Reshaping a nanobody against a bacterial CPCC domain protein

The starting design is a nanobody that sits against a cysteine-rich CPCC domain-containing protein from bacteria, touching it with all three binding loops and part of its framework. The structures and binding effects described here may be plausible, but all are computed rather than measured.

Target sequence: MAVDASLHACPCCGKRTLPERGHYDICDNCDWEDDPSQESSPDRGGGANVVSLEEARKNYAKYGVSDPVDCTR

Starting nanobody: QLQLVESGGGLVQAGGSLRLSCTASGSTKLMGWFRQGPGKEREFVASIKVNNGDTYYVDSVKGRFTISRDNAKNTLYLQMNSLKSEDTAVYYCAAISPYDRRGFGHWGKGTRVTVSS

A model of the two together, with the target as the first chain:
Amino acid sequence: MAVDASLHACPCCGKRTLPERGHYDICDNCDWEDDPSQESSPDRGGGANVVSLEEARKNYAKYGVSDPVDCTR
Amino acid sequence: QLQLVESGGGLVQAGGSLRLSCTASGSTKLMGWFRQGPGKEREFVASIKVNNGDTYYVDSVKGRFTISRDNAKNTLYLQMNSLKSEDTAVYYCAAISPYDRRGFGHWGKGTRVTVSS
């Protein structure tokens, strides 16, 4: 899929996958759900995503996805 | 339901090589290998993005293992070289489908690899 210059960068993976920022859209590349409270507080889990944004960034670098383990974490 | 079927496990001497295969019955966006050694928790080995081929590896296998995928056969491979006794484990194929939001939600039944010294 071509990168669309009108899309916004995902705070987890940096790819331009989001139609708007802060609207809980799910990144097609890394599956991060763009919860603005978790962007504002990157160490906070338990929002739209179980993992914090800090943890999601580490997971993406290591596994290629924001949360490699589902409900079992 | 997405089905994942592994094959290629077996007994091999240390320093040897083995190739694992995993055939998927449906669409995936990320595929990978995990392994579980005796008395240990399951650990990540490697993954590959279906759309662009980006690869990810645990440090302990870098330079020895290569993950790859044959798009035409919908088949994931793990080429394992320079095998060590600590690589002994059940190897599981895992996947994220385009419809998932919960990480690696699809798992094969595993294929056993035993590395003898």

In the binder's first loop, CDR1, Lys29 forms a salt bridge with target Asp31, and Leu30 rests on target Val65. Around CDR2, Ser47 hydrogen-bonds to the backbone of target Tyr63, and Lys49 to the backbone of target Asn29 and Gly64. The binder's Phe44 also meets Tyr63, while its Tyr56 lies along target residues 62 to 64. From CDR3, Ile96, Arg101 and Phe104 touch the target's Val65, Ile26 and Pro68, respectively. Each trial changes the best design so far, called the parent, and is compared with it.

Trial 1 makes the replacement Gly103→Asp in CDR3, and predicted affinity is lower. The glycine only grazes target Asp67 and Pro68. Aspartate reaches target Val69, but the binder's neighboring Phe104 loses its packing against Pro68. The added bulk may displace the loop, and a negative charge probably fits poorly near Asp67.

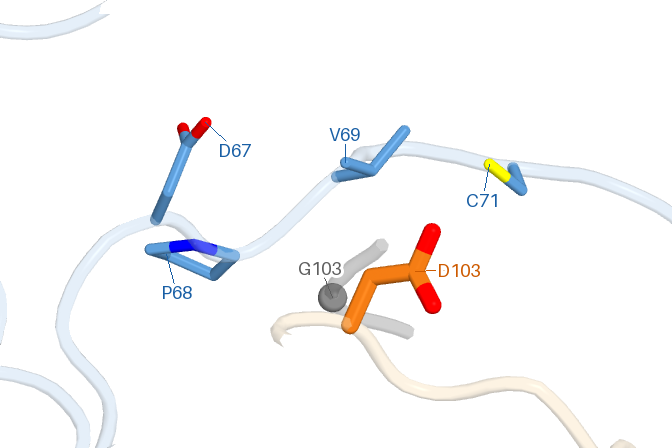
Gly103→Asp beside target Asp67, Pro68 and Val69, with the old side chain in gray, the new one in orange and target residues in blue. Only one of the repeated predictions is pictured each time, with dashes for its possible hydrogen bonds; the text counts only contacts that most of the models share.

Trial 2, Ser47→Leu at the start of CDR2, also lowers predicted affinity. Leucine touches target Val65 but has no hydroxyl to bond with the backbone of Tyr63. The binder shifts, gaining salt bridges to target Asp28 and Asp70 while its Tyr56, Ile96 and Phe104 lose packing contacts. The new charge pairs apparently do not make up for the losses.

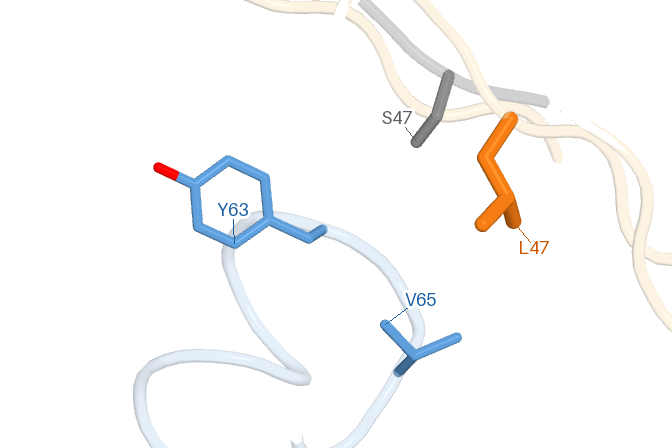
Ser47→Leu with target Tyr63 and Val65.

Trial 3 combines Asp100→Arg + Arg102→Thr in CDR3, and predicted affinity is higher. The old Asp100 sits at the fringe of target Asp31, so replacing it may relieve repulsion, although Arg100 finds no lasting partner. Thr102 lightly brushes target Val69, Asp70 and Thr72, where arginine brushed only Val69. Between them, the binder's Arg101 gains a hydrogen bond to the backbone of target Ala48. This trial cannot divide the credit, and both replacements are carried forward.

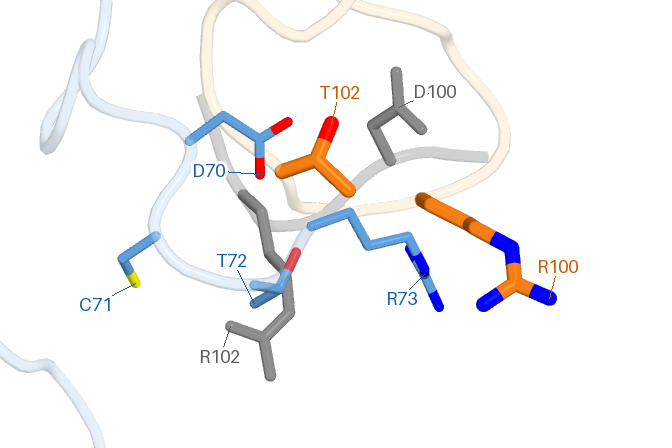
Asp100→Arg + Arg102→Thr, shown with target Asp70, Cys71, Thr72 and Arg73.

Trial 4 repeats Ser47→Leu on the new parent, where predicted affinity is far lower. The serine's bond to the backbone of target Tyr63 is again removed, and this time the binder cannot be placed reliably on the target.

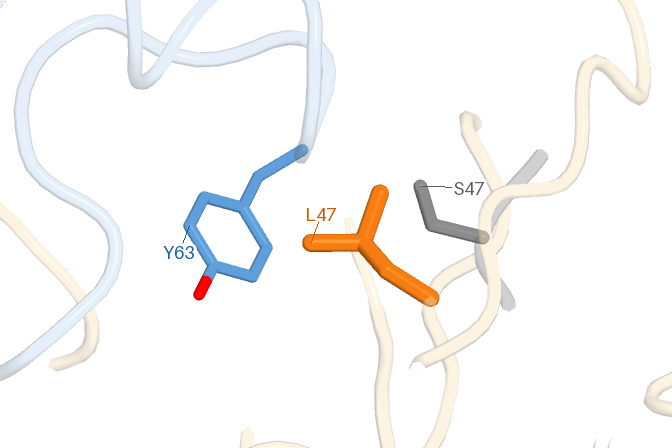
Ser47→Leu next to target Tyr63.

With Leu30→Pro + Arg101→Gly in trial 5, predicted affinity drops sharply. In the parent, Leu30 covers target Val65, while Arg101 forms a salt bridge with target Glu33 and hydrogen-bonds to Asn49 and the backbone of Asp31 and Ala48. Glycine gives up that whole side-chain network, and proline may distort CDR1. No dependable binding arrangement emerges, and either replacement could be responsible.

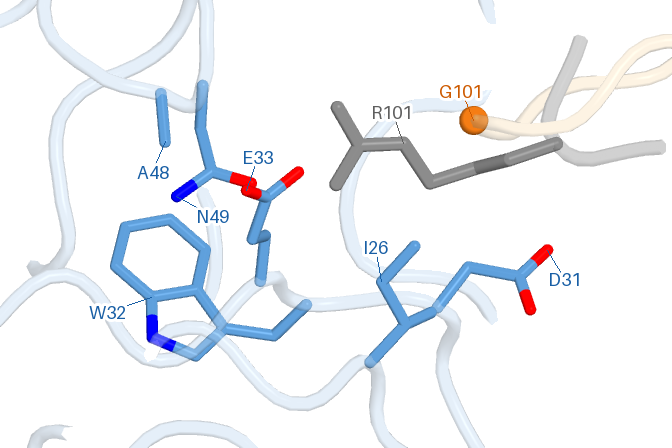
Arg101→Gly, with the variant laid onto the earlier design's pose, among target Ile26, Asp31, Glu33, Ala48 and Asn49.

Trial 6 introduces Gly103→Tyr and gives much lower predicted affinity. Glycine skims target Asp67, Pro68 and Val69, whereas the tyrosine variant has no clear placement. Since both an acid and an aromatic ring fare worse here, lack of room is a likelier common cause than charge.

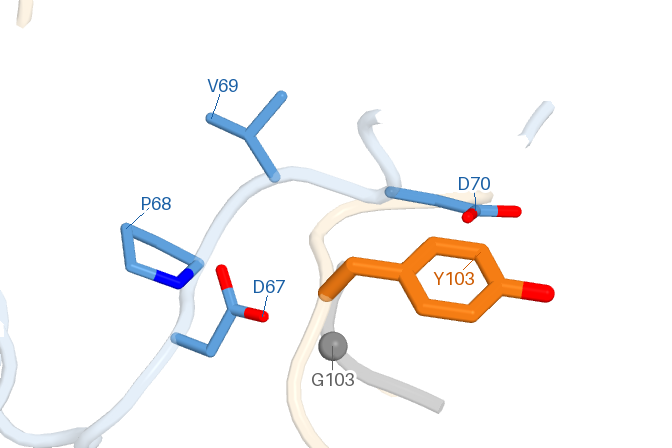
Gly103→Tyr beside the target loop from Asp67 to Asp70.

In trial 7, Gly105→Ser near the end of CDR3 raises predicted affinity. A glancing contact with target Asp70 becomes real packing, and the binder's Thr102 now settles against target Cys71. A small polar side chain seems to fill a gap beside this acidic loop. Ser105 joins the parent.

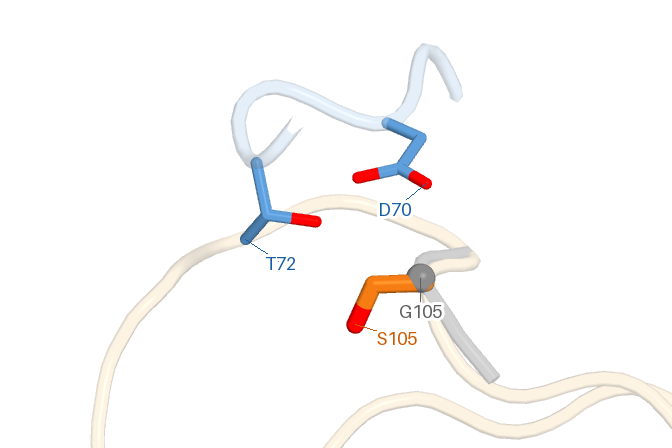
Gly105→Ser with target Asp70 and Thr72.

Trial 8 makes Lys29→His in CDR1, and predicted affinity is far lower. Lysine pairs with target Asp31 and bonds to the backbone of Asp28. Histidine, shorter and mostly uncharged, manages only a hydrogen bond to Asp31. The binder's Arg101 turns toward those aspartates and abandons target Glu33 and Ala48, so the cost may extend beyond the replaced residue.

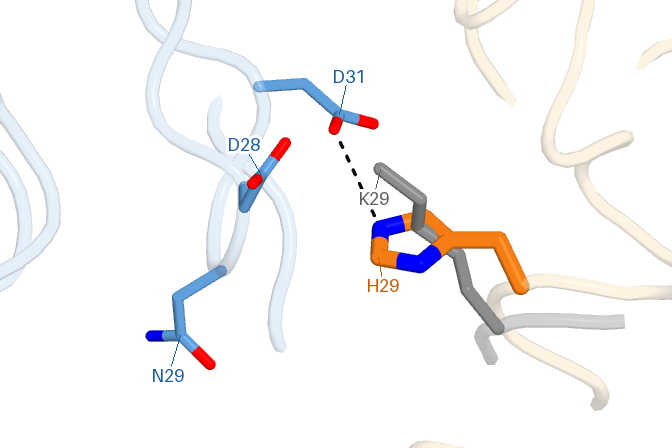
Lys29→His near target Asp28, Asn29 and Asp31.

Ser47→Phe, in trial 9, leaves predicted affinity much lower. The ring cannot reproduce serine's hydrogen bond to the backbone of target Tyr63, and the modelled complex becomes uncertain. Together with the leucine results, this suggests a site suited to something small and polar.

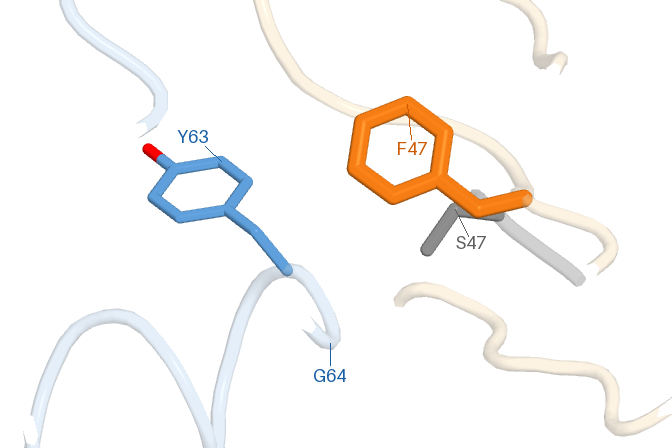
Ser47→Phe beside target Tyr63 and Gly64.

Trial 10 adds a hydroxyl in CDR3 through Phe104→Tyr, and predicted affinity falls steeply. Both residues lie against target Pro68 and share a backbone-to-backbone hydrogen bond with it. Elsewhere, binder Lys29 loses its bond to target Asp28, and binder Thr102 its packing against target Cys71. The hydroxyl may nudge the interface out of register, but the contacts at position 104 do not explain so large a loss.

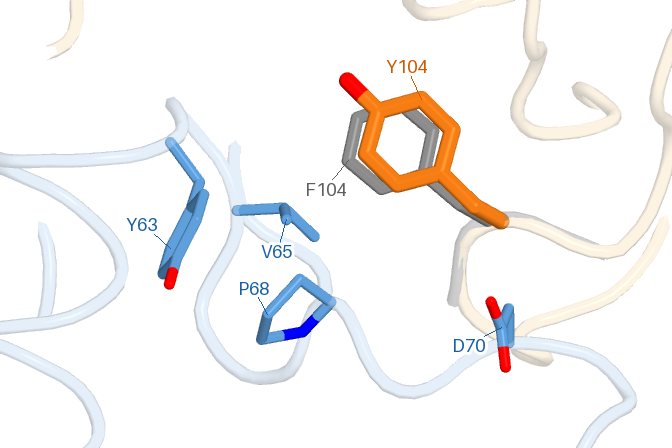
Phe104→Tyr among target Tyr63, Val65, Pro68 and Asp70.

Trial 11 pairs Lys49→Leu + Ser105→Asn, with lower predicted affinity as the result. Leucine loses lysine's hydrogen bonds to the backbone of target Asn29 and Gly64 and makes only faint contact. Asparagine still meets target Asp70, although binder Thr102 slips off target Thr72. The missing lysine bonds are a plausible cause, but the two effects are not separated.

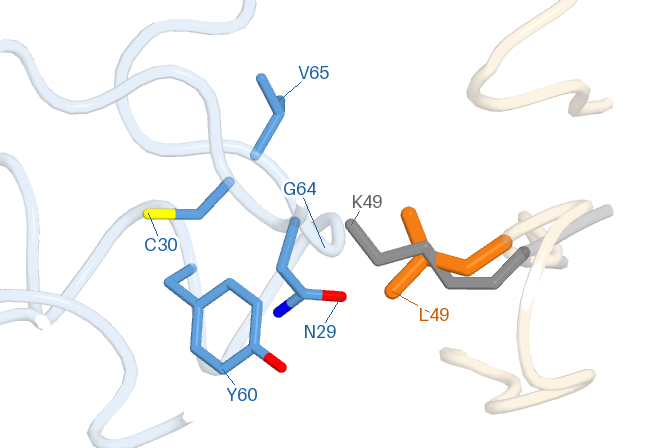
Lys49→Leu with target Asn29, Tyr60 and Gly64.

For Arg101→Leu in trial 12, predicted affinity is far lower. Leucine keeps the nonpolar contact with target Ile26 but none of arginine's polar links to Asp31, Glu33, Ala48 and Asn49. Next door, binder Thr102 loses its backbone bond with target Cys71. This patch appears to need arginine's charged, hydrogen-bonding tip.

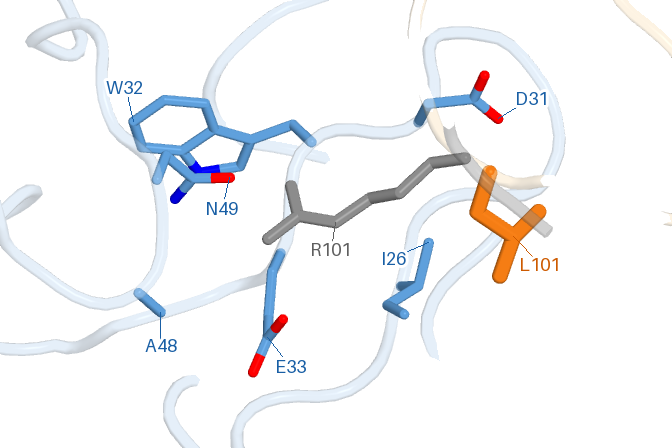
Arg101→Leu among target Ile26, Asp31, Glu33, Ala48 and Asn49.

Trial 13 tests Thr102→Tyr, which lowers predicted affinity. Threonine nestles against target Cys71 and Thr72, with its backbone bonded to that of Cys71. Tyrosine keeps only the Thr72 contact, and the binder's Lys29 and Arg101 lose their bonds to target Asp28 and Ala48, respectively. The larger ring may keep the two backbones apart.

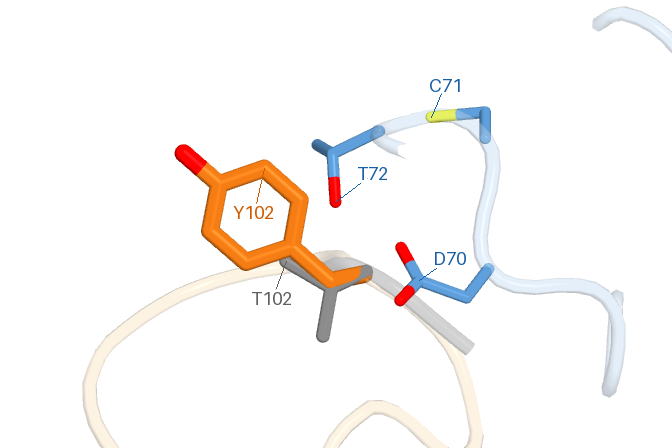
Thr102→Tyr beside target Asp70, Cys71 and Thr72.

Trial 14 places Tyr56→Glu in the strand leading out of CDR2, and predicted affinity is much lower. Tyrosine hydrogen-bonds to target Tyr60 and covers Lys62, Tyr63 and Gly64, where a helix ends. With glutamate, no convincing complex is found, probably because a flexible acid cannot stand in for a broad, flat ring.

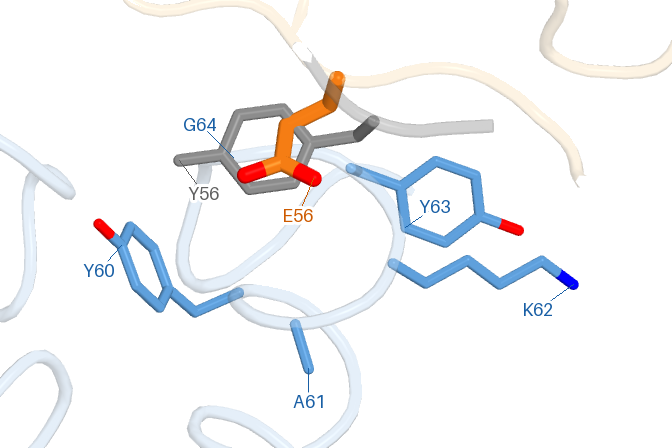
Tyr56→Glu alongside target residues Tyr60 to Gly64.

Leu30→Glu + Phe104→Asn, in trial 15, sends predicted affinity far lower. The parent's Leu30 rests on target Gly64 and Val65, and its Phe104 on target Pro68. Making both polar leaves the binder without a well-defined position. Polar groups are costly to bury against such nonpolar surfaces, which may explain the result, though each replacement's share is unknown.

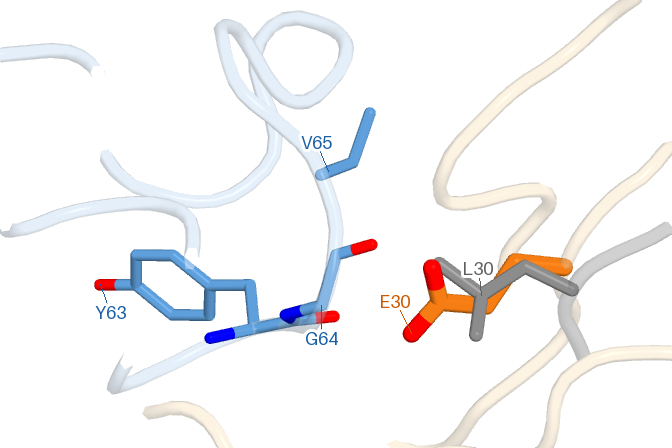
Leu30→Glu near target Tyr63, Gly64 and Val65.

Trial 16 restores a starting residue with Thr102→Arg, and predicted affinity is lower. Like tyrosine, arginine touches target Thr72 but loses the packing and backbone bond with Cys71, while binder Arg101 lets go of target Ala48. This reversal suggests that threonine contributes in its own right to the gain in trial 3. The value of Arg100 alone remains open.

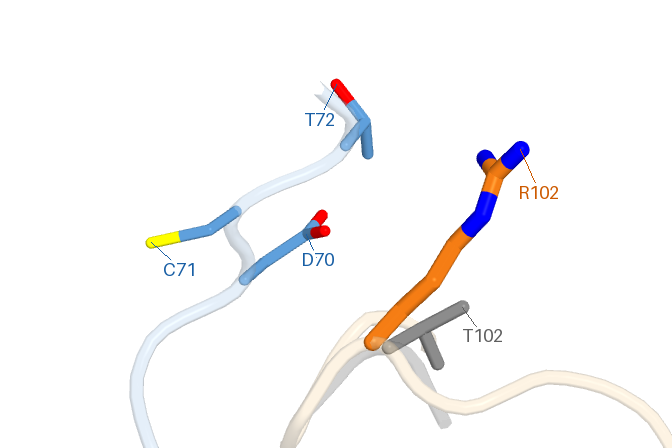
Thr102→Arg with target Asp70, Cys71 and Thr72.

Trial 17 makes Tyr56→Trp, and predicted affinity is higher. Tryptophan bonds to the backbone of target Tyr60 and spreads over the whole stretch from Tyr60 to Gly64, adding packing with Tyr60 and Ala61. The binder shifts, so that its Phe34 and Arg42 engage target Cys71 and its Asp54 forms a salt bridge with target Lys15. In exchange, Thr102 releases Cys71 and Arg101 releases Ala48. The wider coverage and new contacts seem to outweigh those losses, and Trp56 is kept.

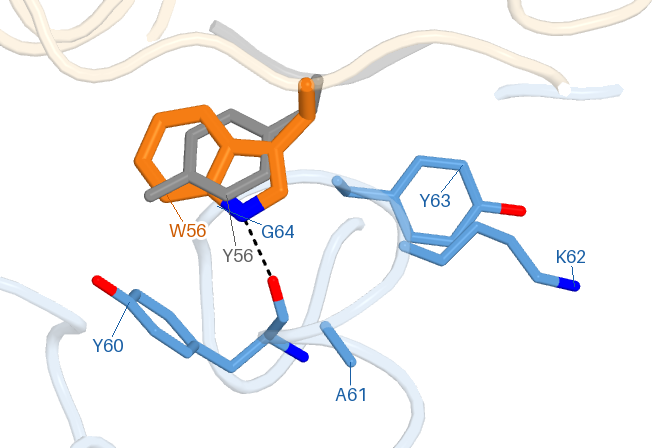
Tyr56→Trp alongside target Tyr60, Ala61, Lys62, Tyr63 and Gly64.

In trial 18, Gly103→Leu gives far lower predicted affinity. Glycine still passes lightly over target Asp67, Pro68 and Val69, and the leucine variant cannot be positioned with confidence. Acidic, aromatic and aliphatic side chains have all fared worse here, pointing to a need for glycine's small size or backbone freedom.

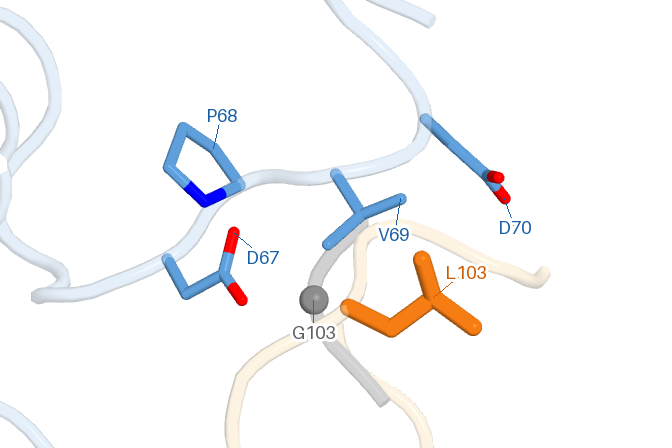
Gly103→Leu beside target Asp67, Pro68, Val69 and Asp70.

Trial 19 tries Phe104→Tyr on the parent carrying Trp56, and predicted affinity is again much lower. Tyrosine preserves the packing and backbone bond with target Pro68 but loses phenylalanine's contact with Cys71. A large penalty in both parents suggests that the site accommodates the hydroxyl poorly.

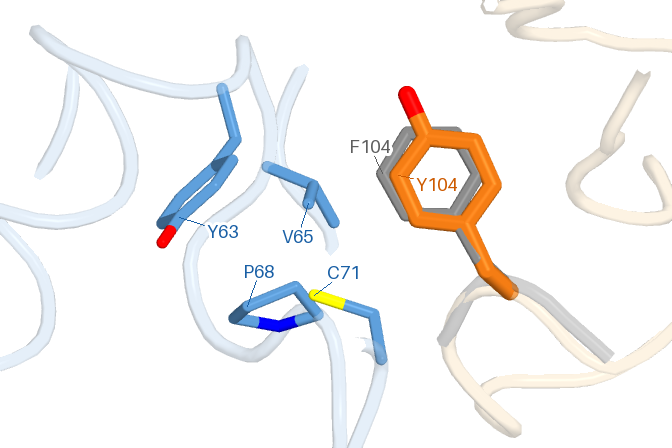
Phe104→Tyr among target Tyr63, Val65, Pro68 and Cys71.

The best design overall comes from trial 17 and carries Tyr56→Trp + Asp100→Arg + Arg102→Thr + Gly105→Ser. Its predicted affinity is far higher than that of the starting nanobody, and its interface is modelled with confidence.

Final nanobody: QLQLVESGGGLVQAGGSLRLSCTASGSTKLMGWFRQGPGKEREFVASIKVNNGDTWYVDSVKGRFTISRDNAKNTLYLQMNSLKSEDTAVYYCAAISPYRRTGFSHWGKGTRVTVSS

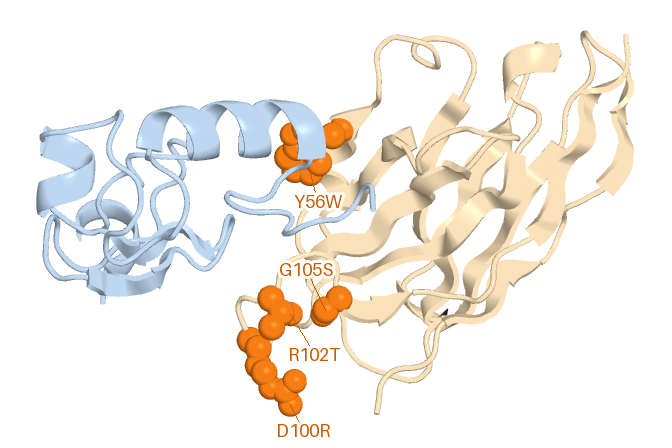
The whole final complex, with the target in pale blue, the binder in pale orange and the side chains that differ from the start as orange spheres.

Against this target, the predictions favor long, positively charged side chains facing the acidic patch around Asp28, Asp31 and Glu33. The binder's Lys29 and Arg101 supply both salt bridges and hydrogen bonds there, which histidine at 29 and leucine at 101 do not match. At the end of the target helix, from Tyr60 through Val65, they favor a broad aromatic residue at binder position 56, with tryptophan the best of those tried, and a small hydrogen-bonding serine at 47. The binder's nonpolar Leu30 and backbone-bonding Lys49 also look worth keeping, although each was changed only alongside another residue.

Along the target loop from Asp67 to Thr72, the predictions favor a close-fitting CDR3, with compact threonine at 102, glycine at 103, phenylalanine at 104 against target Pro68, and serine at 105 against target Asp70. They argue against bulky residues at binder positions 47 and 102, an acid at 56, added side chains at 103 and even one extra hydroxyl on the ring at 104.